Designing a minibinder against a LytR/AlgR family response regulator

Target, a LytR/AlgR family transcription factor from Bacteroidota (possibly one domain of it): MFDQKQKEFNSVQTEYIFIKTAKKTKKIMIRDILFIESMENYIVIYTSQSKETVYCTLKVIAENLPTRSFFQSHRSFIVNADHIQAIEGNIIEIGSHKIPVSRSFKDHIYNTYIEGHFIARNRKAGD

Starting binder, 64 residues: NEEEIKFEMEQLLNFYLSEYERFENGETLLTLEQFFRKMLKGLEDSFTPEQVKEILEKFFKAIQ

A model of the two together, with the target as the first chain:
Amino acid sequence: MFDQKQKEFNSVQTEYIFIKTAKKTKKIMIRDILFIESMENYIVIYTSQSKETVYCTLKVIAENLPTRSFFQSHRSFIVNADHIQAIEGNIIEIGSHKIPVSRSFKDHIYNTYIEGHFIARNRKAGD
Amino acid sequence: NEEEIKFEMEQLLNFYLSEYERFENGETLLTLEQFFRKMLKGLEDSFTPEQVKEILEKFFKAIQ
Repeated sequence: MFDQKQKEFNSVQTEYIFIKTAKKTKKIMIRDILFIESMENYIVIYTSQSKETVYCTLKVIAENLPTRSFFQSHRSFIVNADHIQAIEGNIIEIGSHKIPVSRSFKDHIYNTYIEGHFIARNRKAGD
Repeated sequence: NEEEIKFEMEQLLNFYLSEYERFENGETLLTLEQFFRKMLKGLEDSFTPEQVKEILEKFFKAIQ
């Protein structure tokens, strides 16, 4: 039941990034990134294991992430579609985290990352 | 529709109330001004000025 289009677009894999923390240069596996939150002058990368503060912008970090799975949901959030567990209204759920979707991004997100992954429903009479 | 929009407004109100709690608990490095500027910009991406005013009124009543 896998989306053939996504497999075709993953011809070059980016597996990890390096970030500077207060004490060290740290390797982050991209598959472990859940979402990224922007504050005014820094970002926080939330992974399955930790959260890491990085003094850069969402634009800078986004340039280093695969666009097949990462999208901006809100002016302050980038989300990894691979970790979305549910969406209700304008809220994305990843584990215990609730991440907003702004209305300005909503159509692009659904058309690019969600619509092609819906499970086909049985056709009903009259439809 | 109006019911869907009101539901979405309530979702964002609850989201920012939760974010305010994180802010008060020292879980972010934001100043008070930075918190409210971030919140206002986020709301403006989704809602009209009149809808933003409604959300902010409820927000401030809730944190009194």

The site spreads over the target's strands and loops. The binder's first helix crosses target Phe77, Glu88 to Ile91, and Pro100. The following loop meets target Met39, Glu40 and Tyr42, and the second helix runs past target Arg75 toward Arg103. All structures and effects here are computed, with each effect inferred by comparing predicted interfaces and none measured. Each mutant is compared with the template, the leading design at that point.

1. What does T28I do in the binder's loop? Result: it is predicted to improve binding, and becomes the template. Threonine and isoleucine both rest against target Met39, but isoleucine trades a hydroxyl for hydrocarbon, which probably suits that nonpolar side chain. The gain comes despite a lost salt bridge between binder Lys38 and target Glu37.

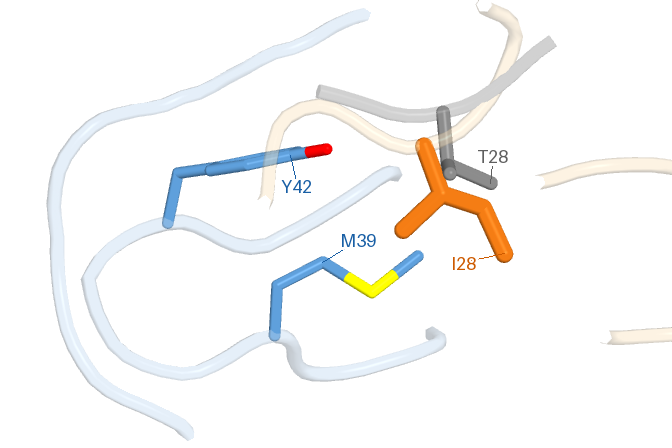
T28I near target Met39 and Tyr42, with the old side chain gray, the new one orange and target residues blue. Here and below, any dashes link polar atoms that lie close in one sampled model; a bond that most other predictions lack is treated as absent in the text.

2. How does E27Y, next door in the loop, fare? Result: it is computed to be unfavorable, so Glu27 stays. The glutamate only grazes target Lys51, and tyrosine finds no lasting partner. Losing a negative charge near that lysine may be the cost, even though binder Lys38 regains its salt bridge.

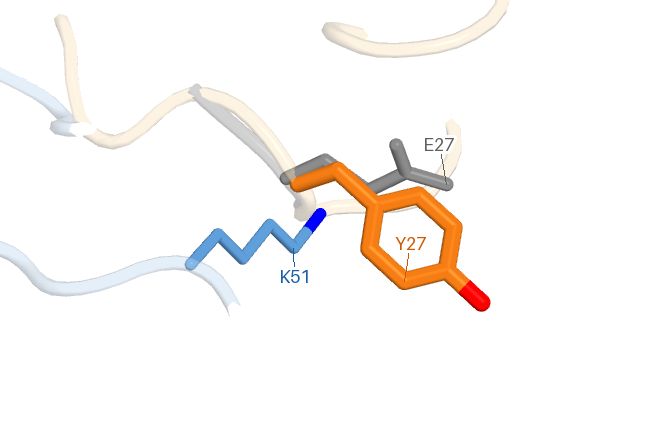
E27Y beside target Lys51.

3. What follows from reversing a charge in the first helix with E4R? Result: predicted binding is about the same, and the template stands. Glu4 has no regular contact with the target. Arginine comes near the similarly charged target Lys106, but any repulsion seems too small to matter.

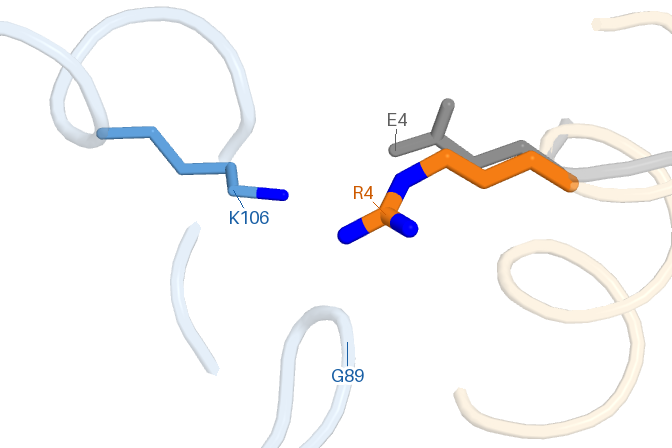
E4R with target Gly89 and Lys106.

4. What happens with F47N, just past the second helix? Result: the replacement is predicted to impair binding and is dropped. Phe47 lies against target Arg103, whereas asparagine merely brushes Arg103 and Asn90. Binder Glu8 also loses its salt bridge to Arg103, and hydrogen bonds to target His74 and Arg75 disappear. New contacts from binder Asp45 to target Ser102 do not compensate, suggesting that the aromatic ring helps seat the arginine.

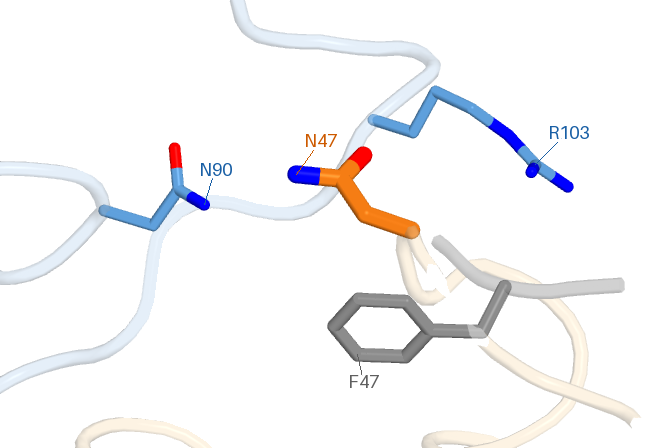
F47N with target Asn90 and Arg103.

5. How does the second helix respond to Q34R? Result: the computed effect is neutral, and Gln34 is kept. Both side chains lean on target Glu40, and arginine forms no salt bridge despite its opposite charge. Binder Leu30 loses touch with Glu40 at no evident cost.

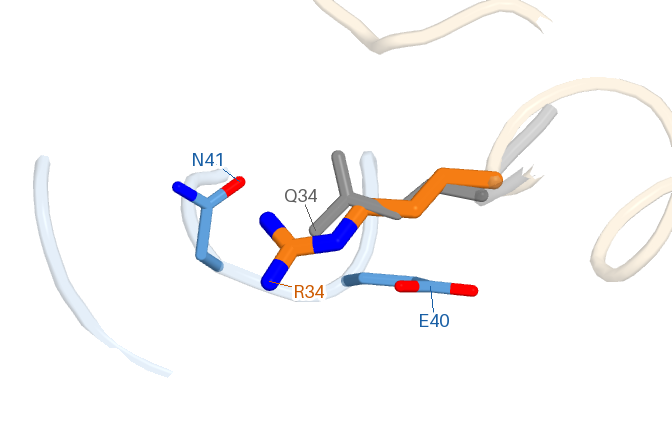
Q34R with target Glu40 and Asn41.

6. What comes of L12M in the first helix? Result: it is computed to be favorable and joins the template. Leucine scarcely reaches target Pro100, while methionine settles against Asn90, Ile91 and Pro100. Its longer, flexible chain probably fills a largely nonpolar space that branched leucine cannot. The salt bridge from binder Lys38 to target Glu37 also returns.

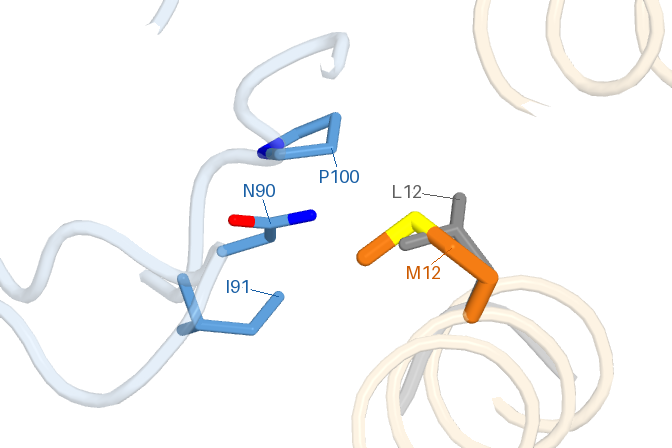
L12M with target Asn90, Ile91 and Pro100.

7. Does K6R, in the same helix, make a difference? Result: no appreciable change is predicted, so Lys6 remains. Neither side chain engages the target, and the charge is conserved.

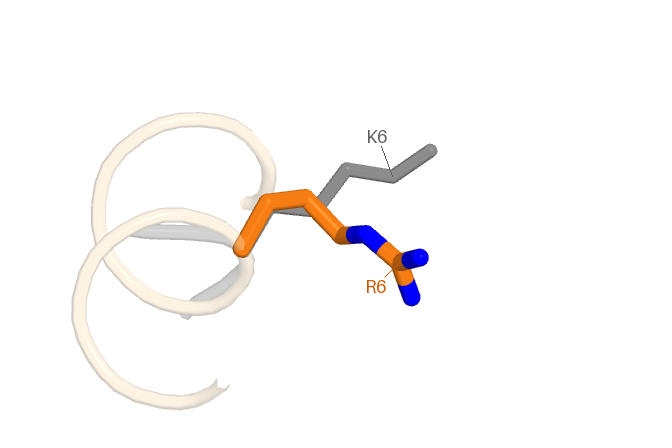
K6R, with no target residue near enough to draw.

8. What does S46D do at the end of the second helix? Result: the mutant is predicted to improve binding and becomes the template. Serine already touches target Arg103 and shares hydrogen bonds with it that involve both backbones. Aspartate keeps these and adds a hydrogen bond and close contact with target Ser102. A short, negative side chain plausibly suits the start of this target helix, where backbone NH groups seek acceptors. Meanwhile, binder Glu8 parts from target Lys106, Met12 from target Asn90, and Tyr16 loses its hydrogen bond to target His74.

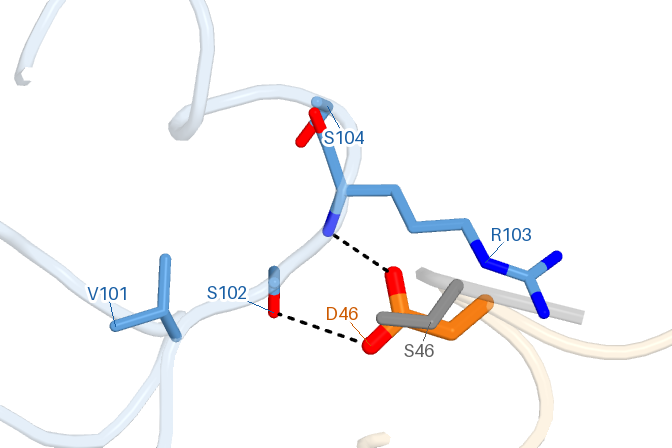
S46D with target Val101, Ser102, Arg103 and Ser104.

9. What is the effect of Y16T in the first helix? Result: it is computed to be neutral and is not adopted. Tyrosine by now only skims target His74, so little is lost when the smaller threonine falls out of reach.

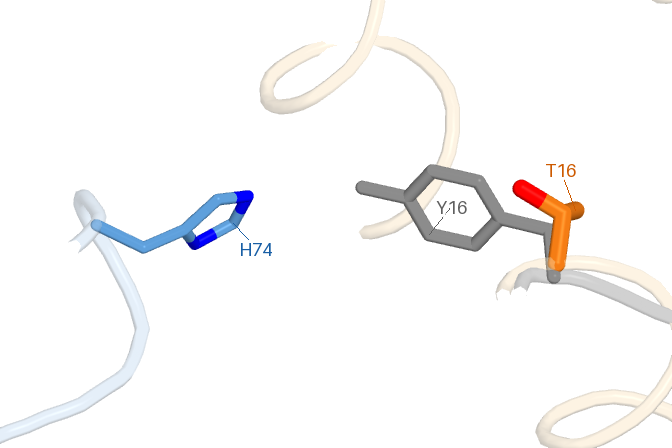
Y16T near target His74.

10. How does the loop take L30F? Result: this replacement is computed to be unfavorable, and Leu30 stays. Leucine touches target Met39 and Glu40, phenylalanine only Met39. Binder Leu29 loses both its backbone hydrogen bond and its packing with target Tyr42, and binder Lys38 leaves Met39. The bulkier ring may push the loop out of position.

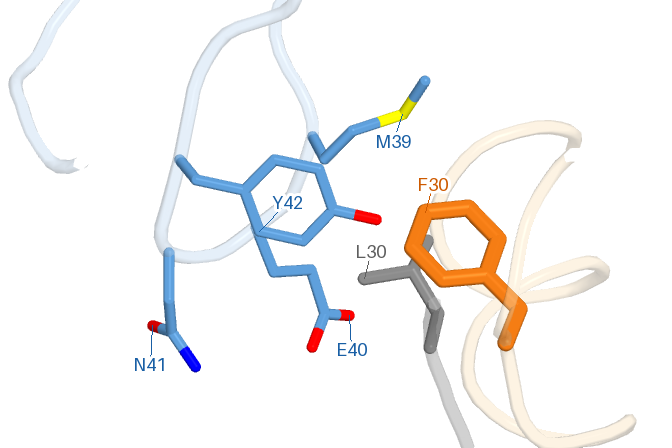
L30F with target Met39, Glu40, Asn41 and Tyr42.

11. What happens when D46E lengthens the acidic side chain? Result: it is predicted to impair binding, so aspartate is retained. Glutamate preserves the hydrogen bonds to target Ser102 and Arg103 but no longer nestles against Arg103. Binder Arg37 also loses its salt bridge to target Glu40. Since the charge is unchanged, the extra length probably spoils the fit.

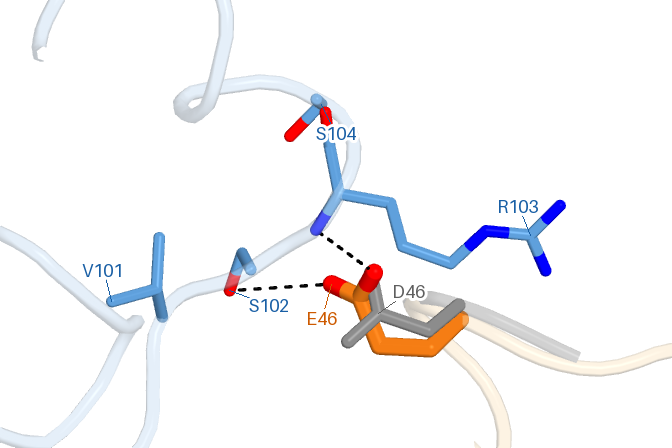
D46E with target Val101, Ser102, Arg103 and Ser104.

12. What does E27P do to the loop? Result: it is computed to be strongly unfavorable and is discarded. The mutant cannot be placed reliably on the target, so its contacts offer no explanation. Like tyrosine, proline removes the negative charge near target Lys51, and its constrained backbone may also distort the loop.

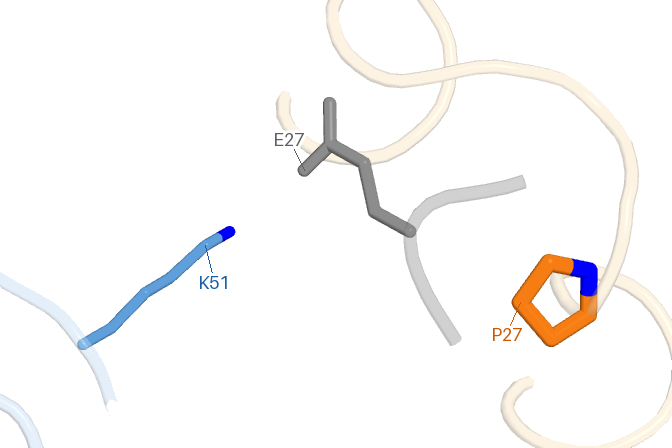
E27P overlaid on the template's pose, with target Lys51.

13. How does K41R fare in the second helix? Result: predicted binding hardly moves, and Lys41 is kept. Either long, positive side chain lies alongside target Arg75, so the two appear interchangeable.

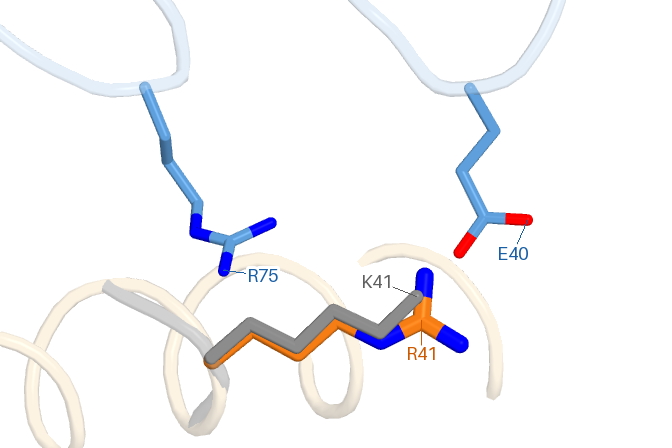
K41R with target Glu40 and Arg75.

14. What about E19D in the first helix? Result: the computed outcome is essentially unchanged, leaving the template as it is. Glutamate sits near another acid, target Glu37, and so does aspartate. Shortening the chain leaves that pairing of negative charges in place.

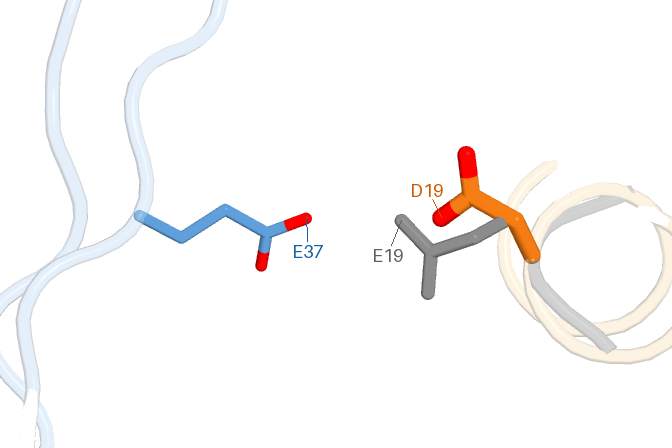
E19D beside target Glu37.

15. What follows when D46Q puts an amide in place of the acid? Result: it is predicted to impair binding sharply, and Asp46 stays. Glutamine still touches target Ser102, and its own backbone still bonds to Arg103. Gone are the hydrogen bonds to Ser102 and to Arg103's backbone, along with the close fit against Arg103. Short serine manages without a charge, so the likely trouble is excess length combined with a weaker acceptor than glutamate.

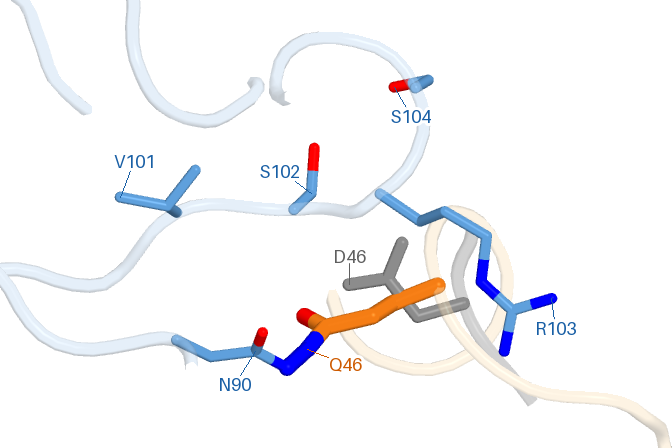
D46Q with target Asn90 and Val101 to Ser104.

16. How does the first helix take E8L? Result: the replacement is computed to be unfavorable and is set aside. Glutamate forms a hydrogen bond with target Asn90 and a salt bridge with Arg103. Leucine can make neither, and its contact with target Gly89 and Asn90 is apparently a poor substitute.

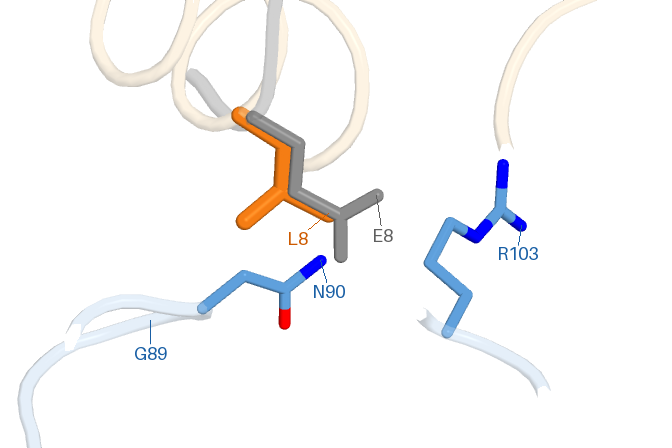
E8L with target Gly89, Asn90 and Arg103.

17. Does E10N, further along that helix, matter? Result: it is predicted to be neutral, so Glu10 remains. Neither residue holds on to the target. Binder Asp46 loses its hydrogen bond to target Ser102, which cautions against crediting that bond alone for aspartate's advantage.

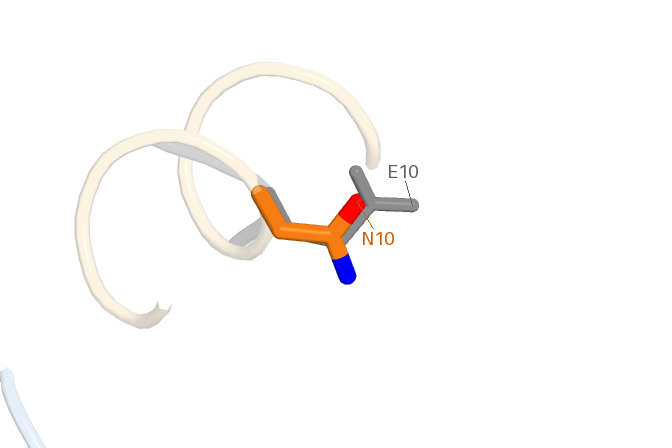
E10N, with no target residue close enough to show.

18. What does R37L do in the second helix? Result: computed binding stays about level, and the template is unchanged. Arginine forms a salt bridge with target Glu40, while leucine makes no persistent contact. The bridge seems to contribute little, perhaps because water competes for both charges.

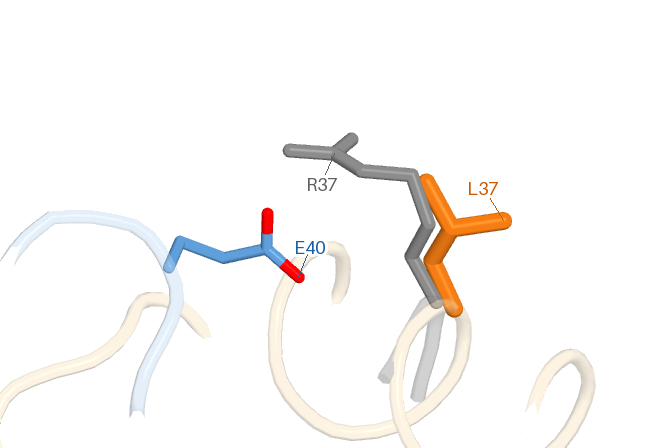
R37L near target Glu40.

19. What comes of Y16R in the first helix? Result: it is predicted to impair binding, and Tyr16 is kept. Arginine turns a faint contact with target His74 into a hydrogen bond. However, binder Met12 comes away from target Ile91 and Pro100, and binder Asp46 loses its bond to target Ser102. As threonine is tolerated here, the cost probably lies in arginine disturbing the nearby packing.

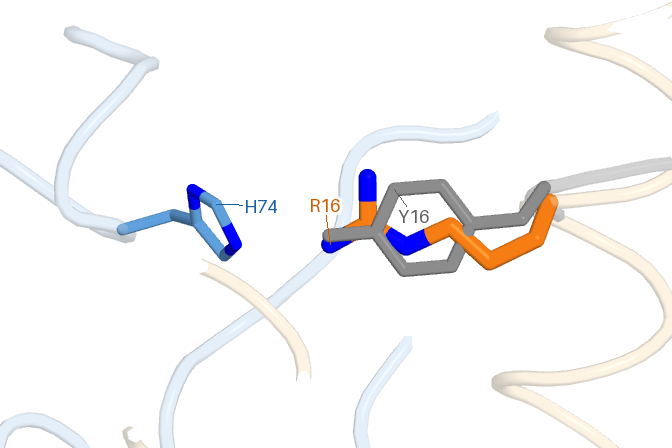
Y16R near target His74.

The best design overall carries L12M/T28I/S46D. It is predicted to bind far better than the starting design, and its interface is modelled with confidence.

Final binder: NEEEIKFEMEQMLNFYLSEYERFENGEILLTLEQFFRKMLKGLEDDFTPEQVKEILEKFFKAIQ

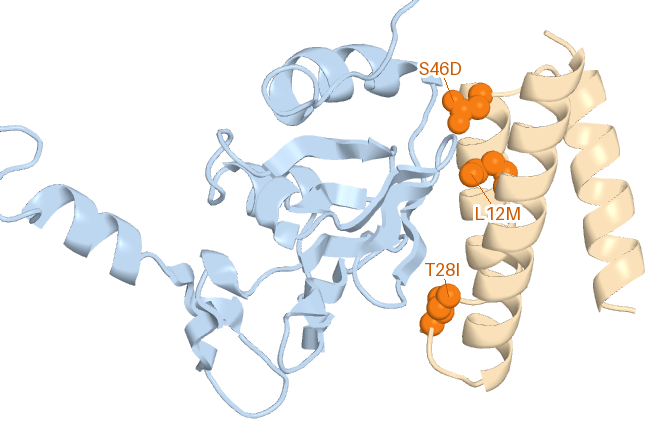
The whole final complex, with the target pale blue, the binder pale orange and the side chains that differ from the start as orange spheres.

What does this target want from a binder? Around target Arg103, the predictions favor a short acid at binder position 46, an aromatic ring at 47, and a glutamate at 8 that reaches both Arg103 and Asn90. Along the first helix, they favor methionine at 12 against target Ile91 and Pro100. Binder Phe15, against target Phe77 and Pro100, and Gln11, bonded to the backbone of target Glu88 and Asn90, complete that patch in the model, though neither is tested. In the loop, the predictions favor glutamate at 27 and aliphatic side chains at 28 and 30 against target Met39, with binder Leu29 held against target Tyr42.

The predictions disfavor longer side chains at binder position 46, asparagine at 47, leucine at 8, arginine at 16, phenylalanine at 30, and tyrosine or especially proline at 27. Positions 4, 6, 10, 19, 34, 37 and 41 tolerate the replacements tried. A hydrogen bond or salt bridge is therefore no guarantee of better predicted binding, and each is best judged together with the packing around it.